# Side-chain edits in a nanobody against the S1 domain of ribonuclease R

Target, the S1 motif domain of ribonuclease R from Vibrio cholerae serotype O1: GEELEGVVANVTSFGFFVRLTELHIDGLVHISTLANDYYHYDPIGQRLVGESFGAIYRLGDAVKVKVLAVNLDDRQIDFELV

Starting nanobody (VHH): QWQLVESGGGLVQAGGSLRLSCTASGFTVSTKIMAWYRQTAGNEREWVAFIHPEGIINYAKSVKGRFTISRDNAKNTVYLQMNSLKPEDTAVYYCATIYYRSRAIESTEYWGQGTPVTVSS

This is the structural model for those sequences.
């Protein structure tokens, strides 16, 4: 449920990490949870770019996310974009 | 020690089918995002399919409708069922996962050794 506001804090070839603006919580938005597209990683531009629909996820972008999963044993939080 | 071992590759005629297997040790596949990638000579590895612990699945456009990713938690194994194979599916197929800690924003990629698939015309 709840929508949370965050900022893209790191971009990788497999997704991007989001830091929530009001909490000391970071989590991963994995490319498997993004809209059906193929995402290319641009390390110079610090972004993921969708091939077909042109979505861009870039370091510093403001995003809204929902918590998808929490794995306390591994200290992992997964988000999905809203 | 996290390890991934792929199997099931081989030579198949166009239009045929293969099922790839990826057996994991050192971690439980149901708790990780599991992926299949492939690589042709002279090119970067490209992702093919992902399966999320919560069951979300995504496919590359070129394989959607022909390939199916699945997992068998009892065997700690992920599968890639490849149907209606085309010569352009010829590649080395790799199973992969990531480890990360959210608060550290650190990650490590783990890869299998790969299993070659050749689709003849």
């Amino acid at each position: 449920g709840e929508e949370l506001e965050g900022v893209v804090a790191n971009v990788t070839s497999f997704g991007f990490f989001v830091r929530l603006t009001e909490l000391h919580i970071d989590g991963l938005v994995h490319i498997s949870t993004l809209a059906n597209d193929y995402y290319h990683y641009d390390p110079i531009g610090q972004r993921l770019v969708g091939e077909s629909f042109g979505a861009i996820y870039r370091l510093g972008d403001a995003v809204k996310v929902k918590v998808l999963a929490v794995n306390l044993d591994d200290r992992q939080i997964d988000f999905e974009l809203v | 020690q996290w390890q991934l071992v792929e199997s099931g590759g081989g030579l198949v005629q166009a239009g045929g089918s293969l099922r790839l297997s990826c057996t994991a040790s050192g971690f439980t596949v149901s708790t990780k995002i599991m992926a299949w990638y492939r690589q042709t000579a002279g090119n970067e590895r490209e992702w093919v399919a992902f399966i999320h612990p919560e069951g979300i699945i995504n496919y590359a456009k070129s394989v959607k409708g022909r390939f199916t990713i699945s997992r068998d938690n009892a065997k700690n194994t992920v599968y890639l069922q490849m149907n209606s194979l085309k010569p352009e599916d010829t590649a080395v197929y790799y199973c992969a996962t990531i480890y990360y800690r959210s608060r550290a924003i650190e990650s490590t990629e783990y890869w299998g050794q790969g299993t070659p698939v050749t689709v003849s015309s």

Residues are numbered sequentially along each chain, not by an antibody scheme. All structures and shifts in binding came from computation, and none was checked by experiment.

The site spanned several target strands, adjoining loops and a short helix. The binder's CDR3 lay across target F14, F17 and L28, with hydrogen bonds to target S13, D26 and the stretch from R75 to D78. CDR2 covered target H30, I31 and S32, while the framework met target Y38. Each candidate was made from, and compared with, the best design so far, called the reference.

## The CDR2 contact and the CDR3 tip

The first candidate, F50L, underperformed the starting design in silico by a wide margin. Binder F50 had rested against target H30, I31 and S32, and with leucine no reliable binding pose emerged. Leucine is also hydrophobic, so the broad, flat ring may have been what suited this patch.

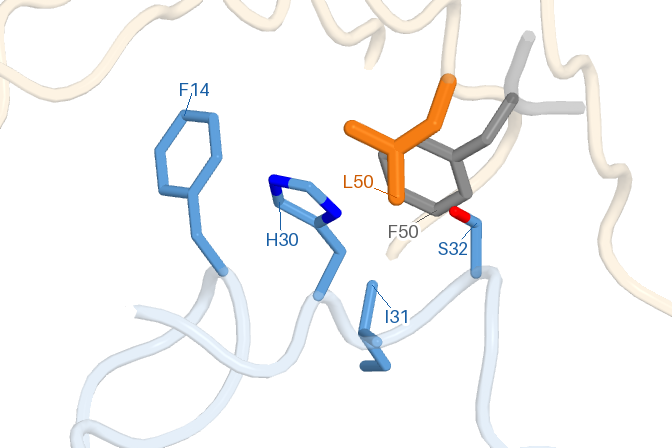
F50L beside target F14, H30, I31 and S32, with the old side chain in gray, the new one in orange and target residues in blue. Throughout, dashed lines are the polar contacts of just the one model drawn; the text goes by what most predictions agree on, which may be fewer bonds.

With Y100H and R103D together, the modelled interaction got stronger, and this candidate became the reference. Binder R103 had only grazed target H24 and D26, whereas D103 formed a salt bridge with target R75. Binder H100 still touched target F17 and Q76 but lacked the tyrosine's hydrogen bonds and its contact with target L28. The pose shifted, bringing binder I33 and A35 onto target F14 and binder Y37 to the backbone of target S13. The new charge pair was a plausible benefit, although this comparison could not separate the edits.

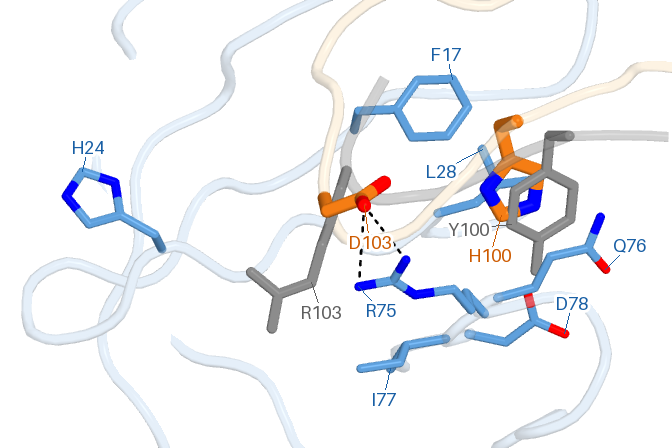
Y100H and R103D with target F17, H24, L28 and R75 to D78.

A104N performed about as well as the reference in silico and was not retained. The alanine had lain at the fringe of target D26, and the asparagine gained a backbone hydrogen bond to it. Binder I33, A35 and F50 lost contact with target F14, however, so gains and losses may have cancelled.

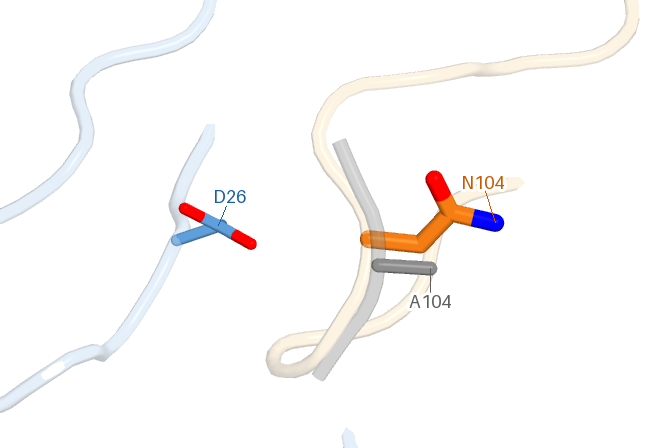
A104N next to target D26.

## The target's S13–F14 loop and nearby helix

E109L was predicted to destabilize the complex severely. In CDR3, E109 had hydrogen-bonded to both the side chain and backbone of target S13 while lying against target F14. A leucine side chain cannot make such bonds, which may explain why the candidate could not be placed with confidence.

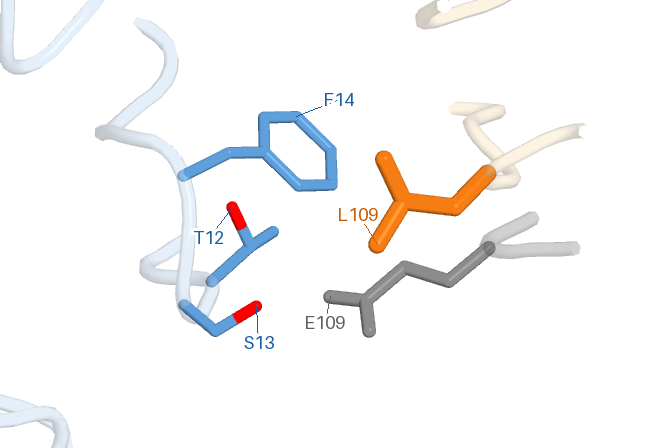
E109L beside target T12, S13 and F14.

E109H, at the same position, made the modelled interaction much weaker and gave no dependable pose. Histidine can form hydrogen bonds, but it differs from glutamate in shape and charge. Polarity alone therefore seemed insufficient beside target S13.

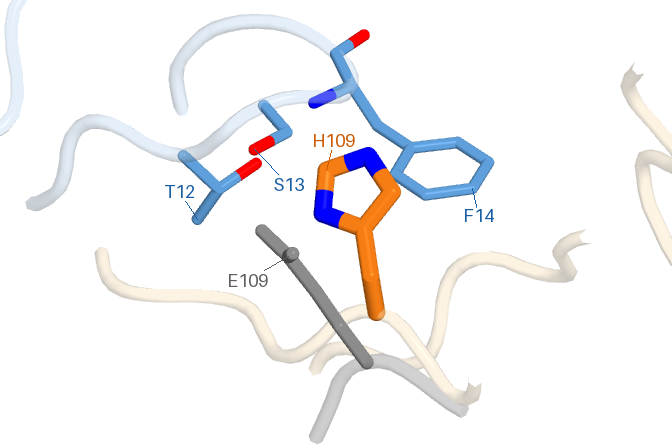
E109H laid onto the reference pose, with target T12, S13 and F14.

The CDR2 edit F50N greatly underperformed in silico. The phenylalanine had contacted target F14, H30 and I31 in this reference, and the smaller, polar asparagine yielded no convincing complex. Like the leucine result, this suggested a need for a large aromatic surface.

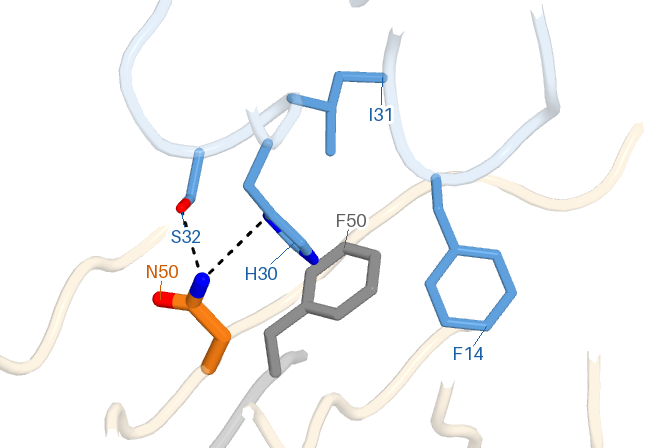
F50N among target F14, H30, I31 and S32.

## CDR3 around target D26 and R75

I105G was predicted to stabilize the complex and was carried forward. Neither residue made much contact, each just brushing target R19 and D26. With glycine, however, binder S102 gained hydrogen bonds to the backbone of target D26 and I77. Removing a branched side chain may have freed the loop to seat its serine better.

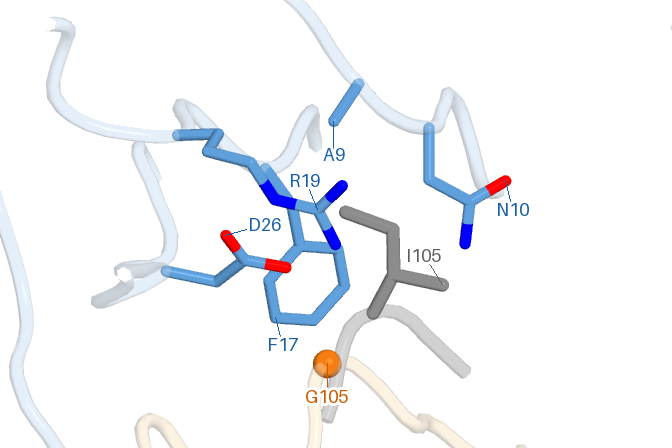
I105G near target A9, N10, F17, R19 and D26.

The modelled interaction became far weaker with S102L. The serine had paired its backbone with those of target D26 and R75, while its hydroxyl bonded to the backbone of target D26 and I77. Leucine lay against target I25 and D26 with none of these bonds, suggesting that it was too bulky and nonpolar for this spot.

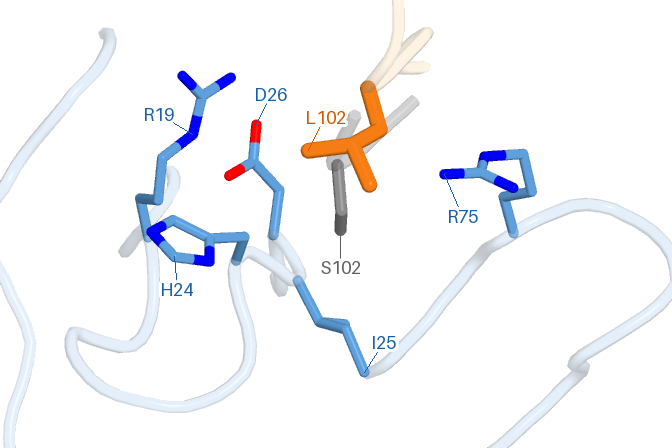
S102L with target R19, H24, I25, D26 and R75, the old binder laid onto the new pose.

A candidate combining A35L and D103A underperformed heavily in silico and had no trustworthy pose. Binder A35, in CDR1, had touched target F14, where leucine might cause crowding. Alanine at binder position 103 removed the charge that had paired with target R75. Either edit, or both, could have been responsible.

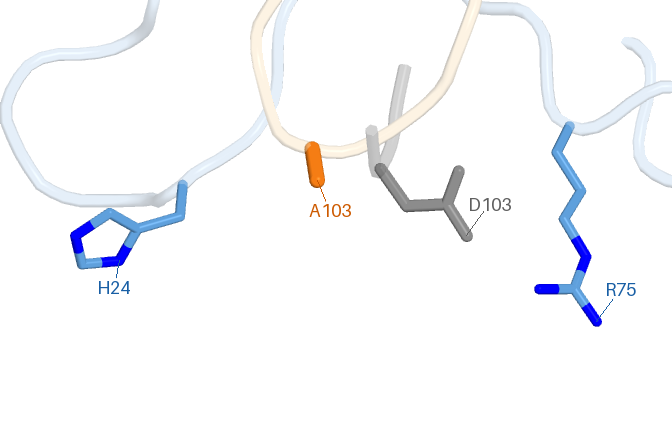
D103A laid onto the reference pose, near target H24 and R75.

## The face around target F14 and F17

E109R was predicted to be strongly destabilizing, and no reliable pose was found. Arginine is longer than glutamate and donates hydrogen bonds where a carboxylate accepts them, so it probably could not reproduce the bond to the backbone of target S13.

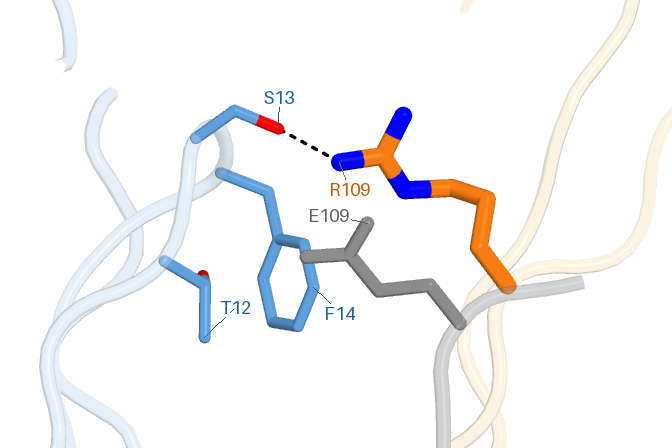
E109R beside target T12, S13 and F14.

A96L, at the base of CDR3, weakened the modelled interaction. The alanine had touched target F14, but leucine found no consistent partner. Binder I33 and A35 also came away from that ring, while binder H52 and E54 met target L68. The extra bulk may have kept target F14 from settling against the binder.

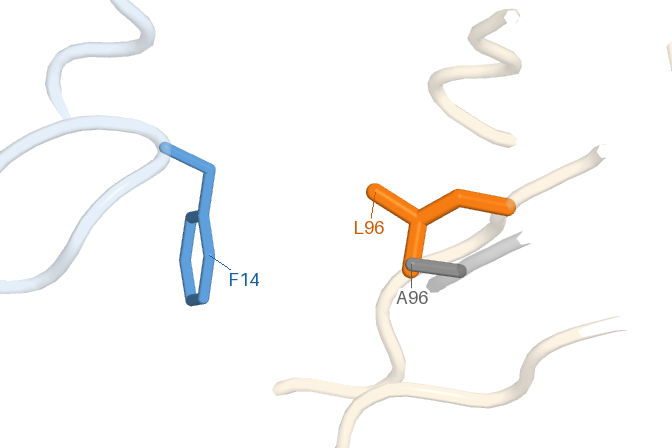
A96L next to target F14.

H100Y, which restored the starting residue, outperformed the reference in silico by a large margin and replaced it. Tyrosine kept the histidine's contacts with target F17 and Q76, reached target L28 and hydrogen-bonded to target D78. Its longer, hydroxyl-tipped side chain appeared to suit a hydrophobic patch with an acidic edge. In hindsight, the earlier paired gain probably came from R103D.

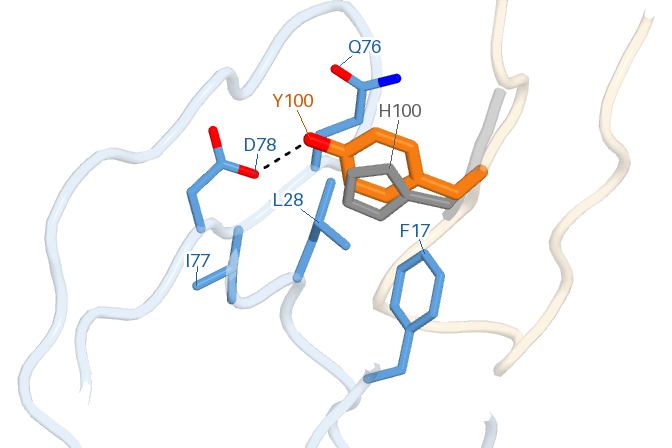
H100Y among target F17, L28, Q76, I77 and D78.

With I98A in CDR3, the modelled interaction got much weaker. Isoleucine had spanned target T12, F14 and F17, whereas alanine reached only F14. Binder I33 and A35 lost that ring too, consistent with the isoleucine supporting a shared hydrophobic cluster.

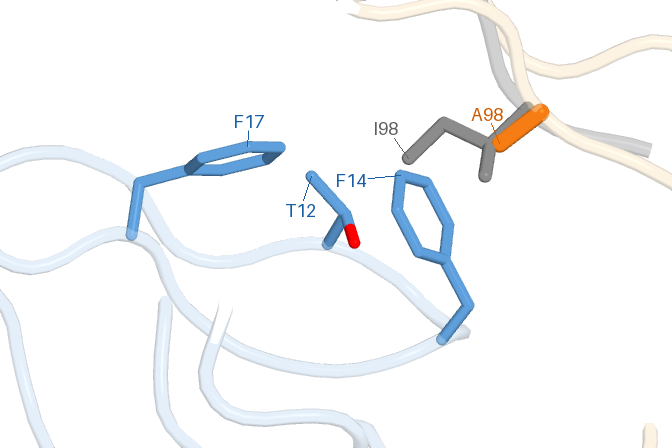
I98A facing target T12, F14 and F17.

## The edge along target I25 and D26

Together, A35I and S102N were predicted to destabilize the complex greatly. Binder I35 lost the alanine's contact with target F14 and only skimmed target H30. Binder N102 kept the backbone pairing with target R75 but lost the serine's bonds to target D26 and I77, and the pose shifted. Both edits enlarged small residues, and their effects could not be told apart.

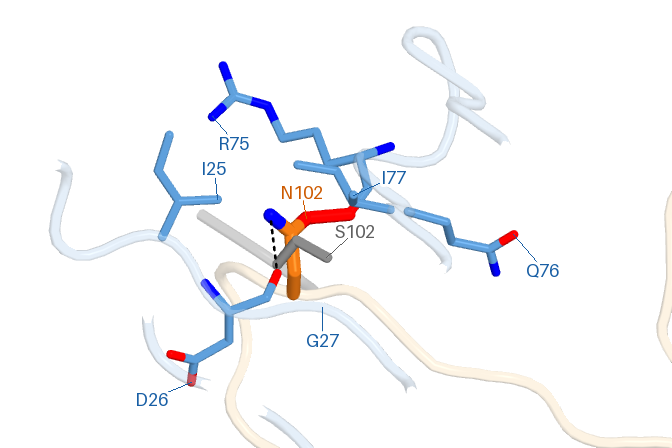
S102N with target I25 to G27 and R75 to I77.

G105Y underperformed sharply in silico. Unlike glycine, tyrosine lay against target A9, N10, F17 and D26 and hydrogen-bonded to the last of these. Yet the binder moved, taking its I33 and A35 off target F14 and breaking the bond from its Y37 to target S13. Local contacts seemed to have come at the expense of the overall fit.

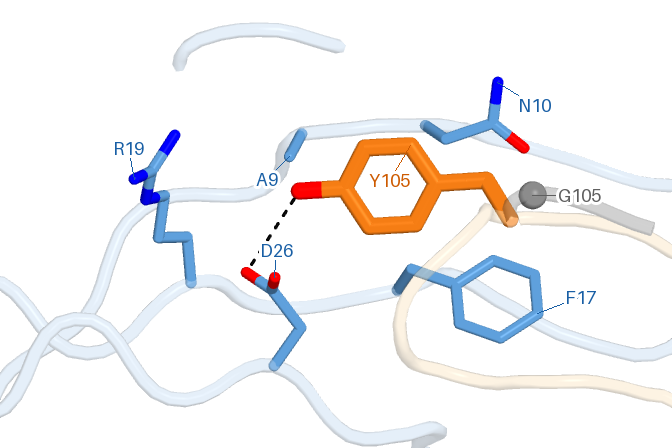
G105Y with target A9, N10, F17, R19 and D26, the old binder laid onto the new pose.

Pairing I98L with S102Y left the modelled interaction far weaker. Binder L98 exchanged contact with target T12 for target L28. Binder Y102 kept the backbone pairing with target D26 and R75 but lost the bonds made by the serine hydroxyl, and binder D103 lay less closely against target R75. The result fitted a preference for serine, although I98L may have contributed.

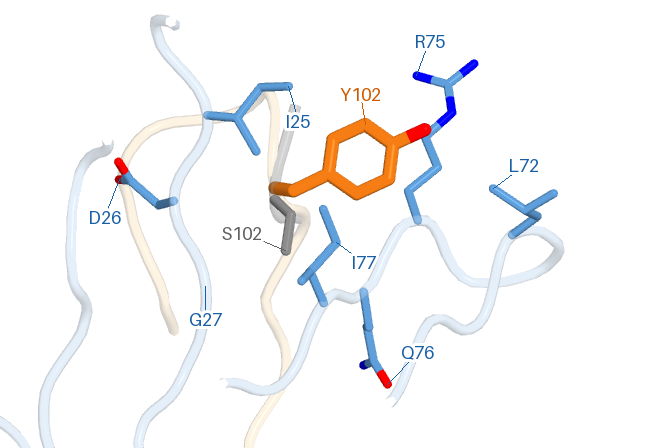
S102Y with target I25 to G27, L72 and R75 to I77.

## Polar and hydrophobic contacts along CDR3

D103R with E109D was predicted to be highly destabilizing, and no credible pose resulted. The first edit put a positive charge where aspartate had paired with target R75. The second kept its negative charge but shortened the reach toward target S13. Neither effect was isolated.

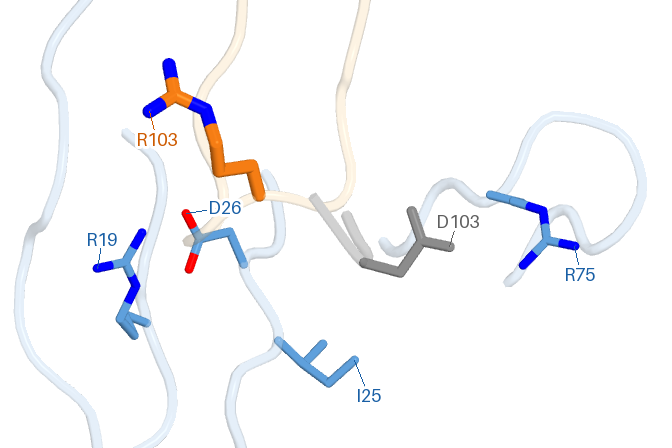
D103R laid onto the reference pose, with target R19, I25, D26 and R75.

E109Q also made the modelled interaction much weaker. Glutamine still bonded to the side chain of target S13 and touched target F14, but the bond to the S13 backbone disappeared. The pose shifted, and binder Y37 lost its bond to that backbone as well. Since glutamine is close to glutamate in size, the carboxylate itself appeared to matter.

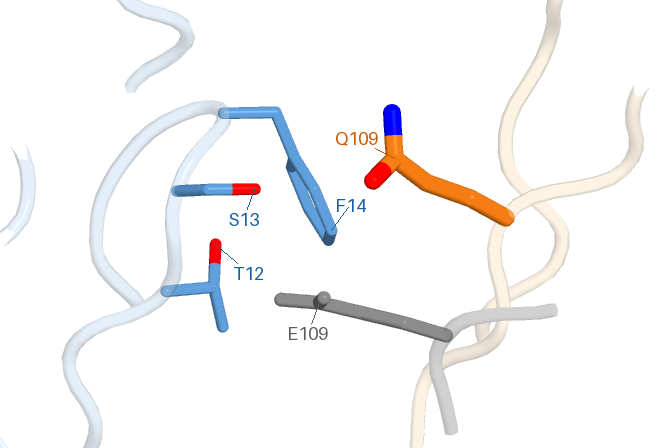
E109Q beside target T12, S13 and F14.

The candidate carrying I98T and Y100F substantially underperformed in silico, falling far below the reference. Threonine kept contact with target F14 but lost target T12 and F17. Phenylalanine preserved the ring's packing but had no hydroxyl for target D78. Either loss could have contributed.

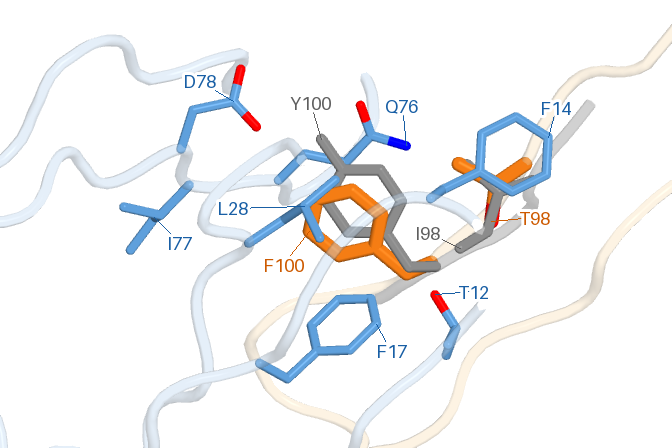
I98T and Y100F with target T12, F14, F17, L28 and Q76 to D78.

## The whole interface

The best design was the reference established by H100Y. It differed from the start only by R103D and I105G, far outperformed it in silico, and had a confidently predicted interface.

Final nanobody: QWQLVESGGGLVQAGGSLRLSCTASGFTVSTKIMAWYRQTAGNEREWVAFIHPEGIINYAKSVKGRFTISRDNAKNTVYLQMNSLKPEDTAVYYCATIYYRSDAGESTEYWGQGTPVTVSS

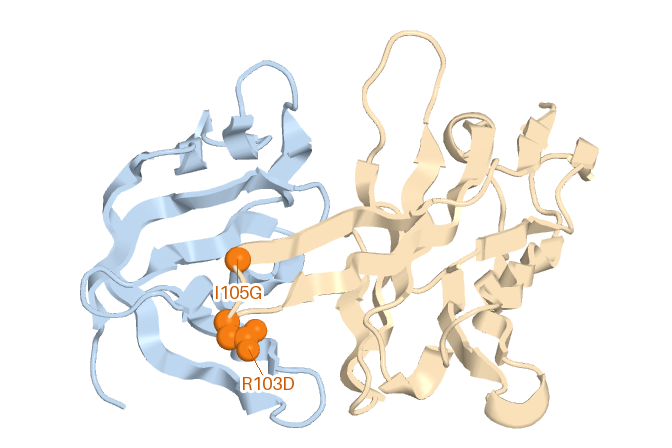
The final complex, with the target in pale blue, the binder in pale orange and the side chains that differ from the start as orange spheres.

The predictions favored a close hydrophobic fit around target F14 and F17. On the binder, this meant an aromatic F50, a branched I98 and a small A96, with A35 probably best kept small too. Binder Y100 was preferred to histidine, apparently because it combined packing with a hydrogen bond to target D78.

Around that core, the predictions favored specific polar partners: binder E109 for target S13, binder S102 for the backbone of target D26 and I77, and probably binder D103 for the positive charge of target R75. Glycine was the best residue tried at binder position 105. The changes to avoid in the binder were added bulk at 96, 102 or 105, reduced hydrophobic surface at 50 or 98, and replacement of the glutamate at 109, even by its amide.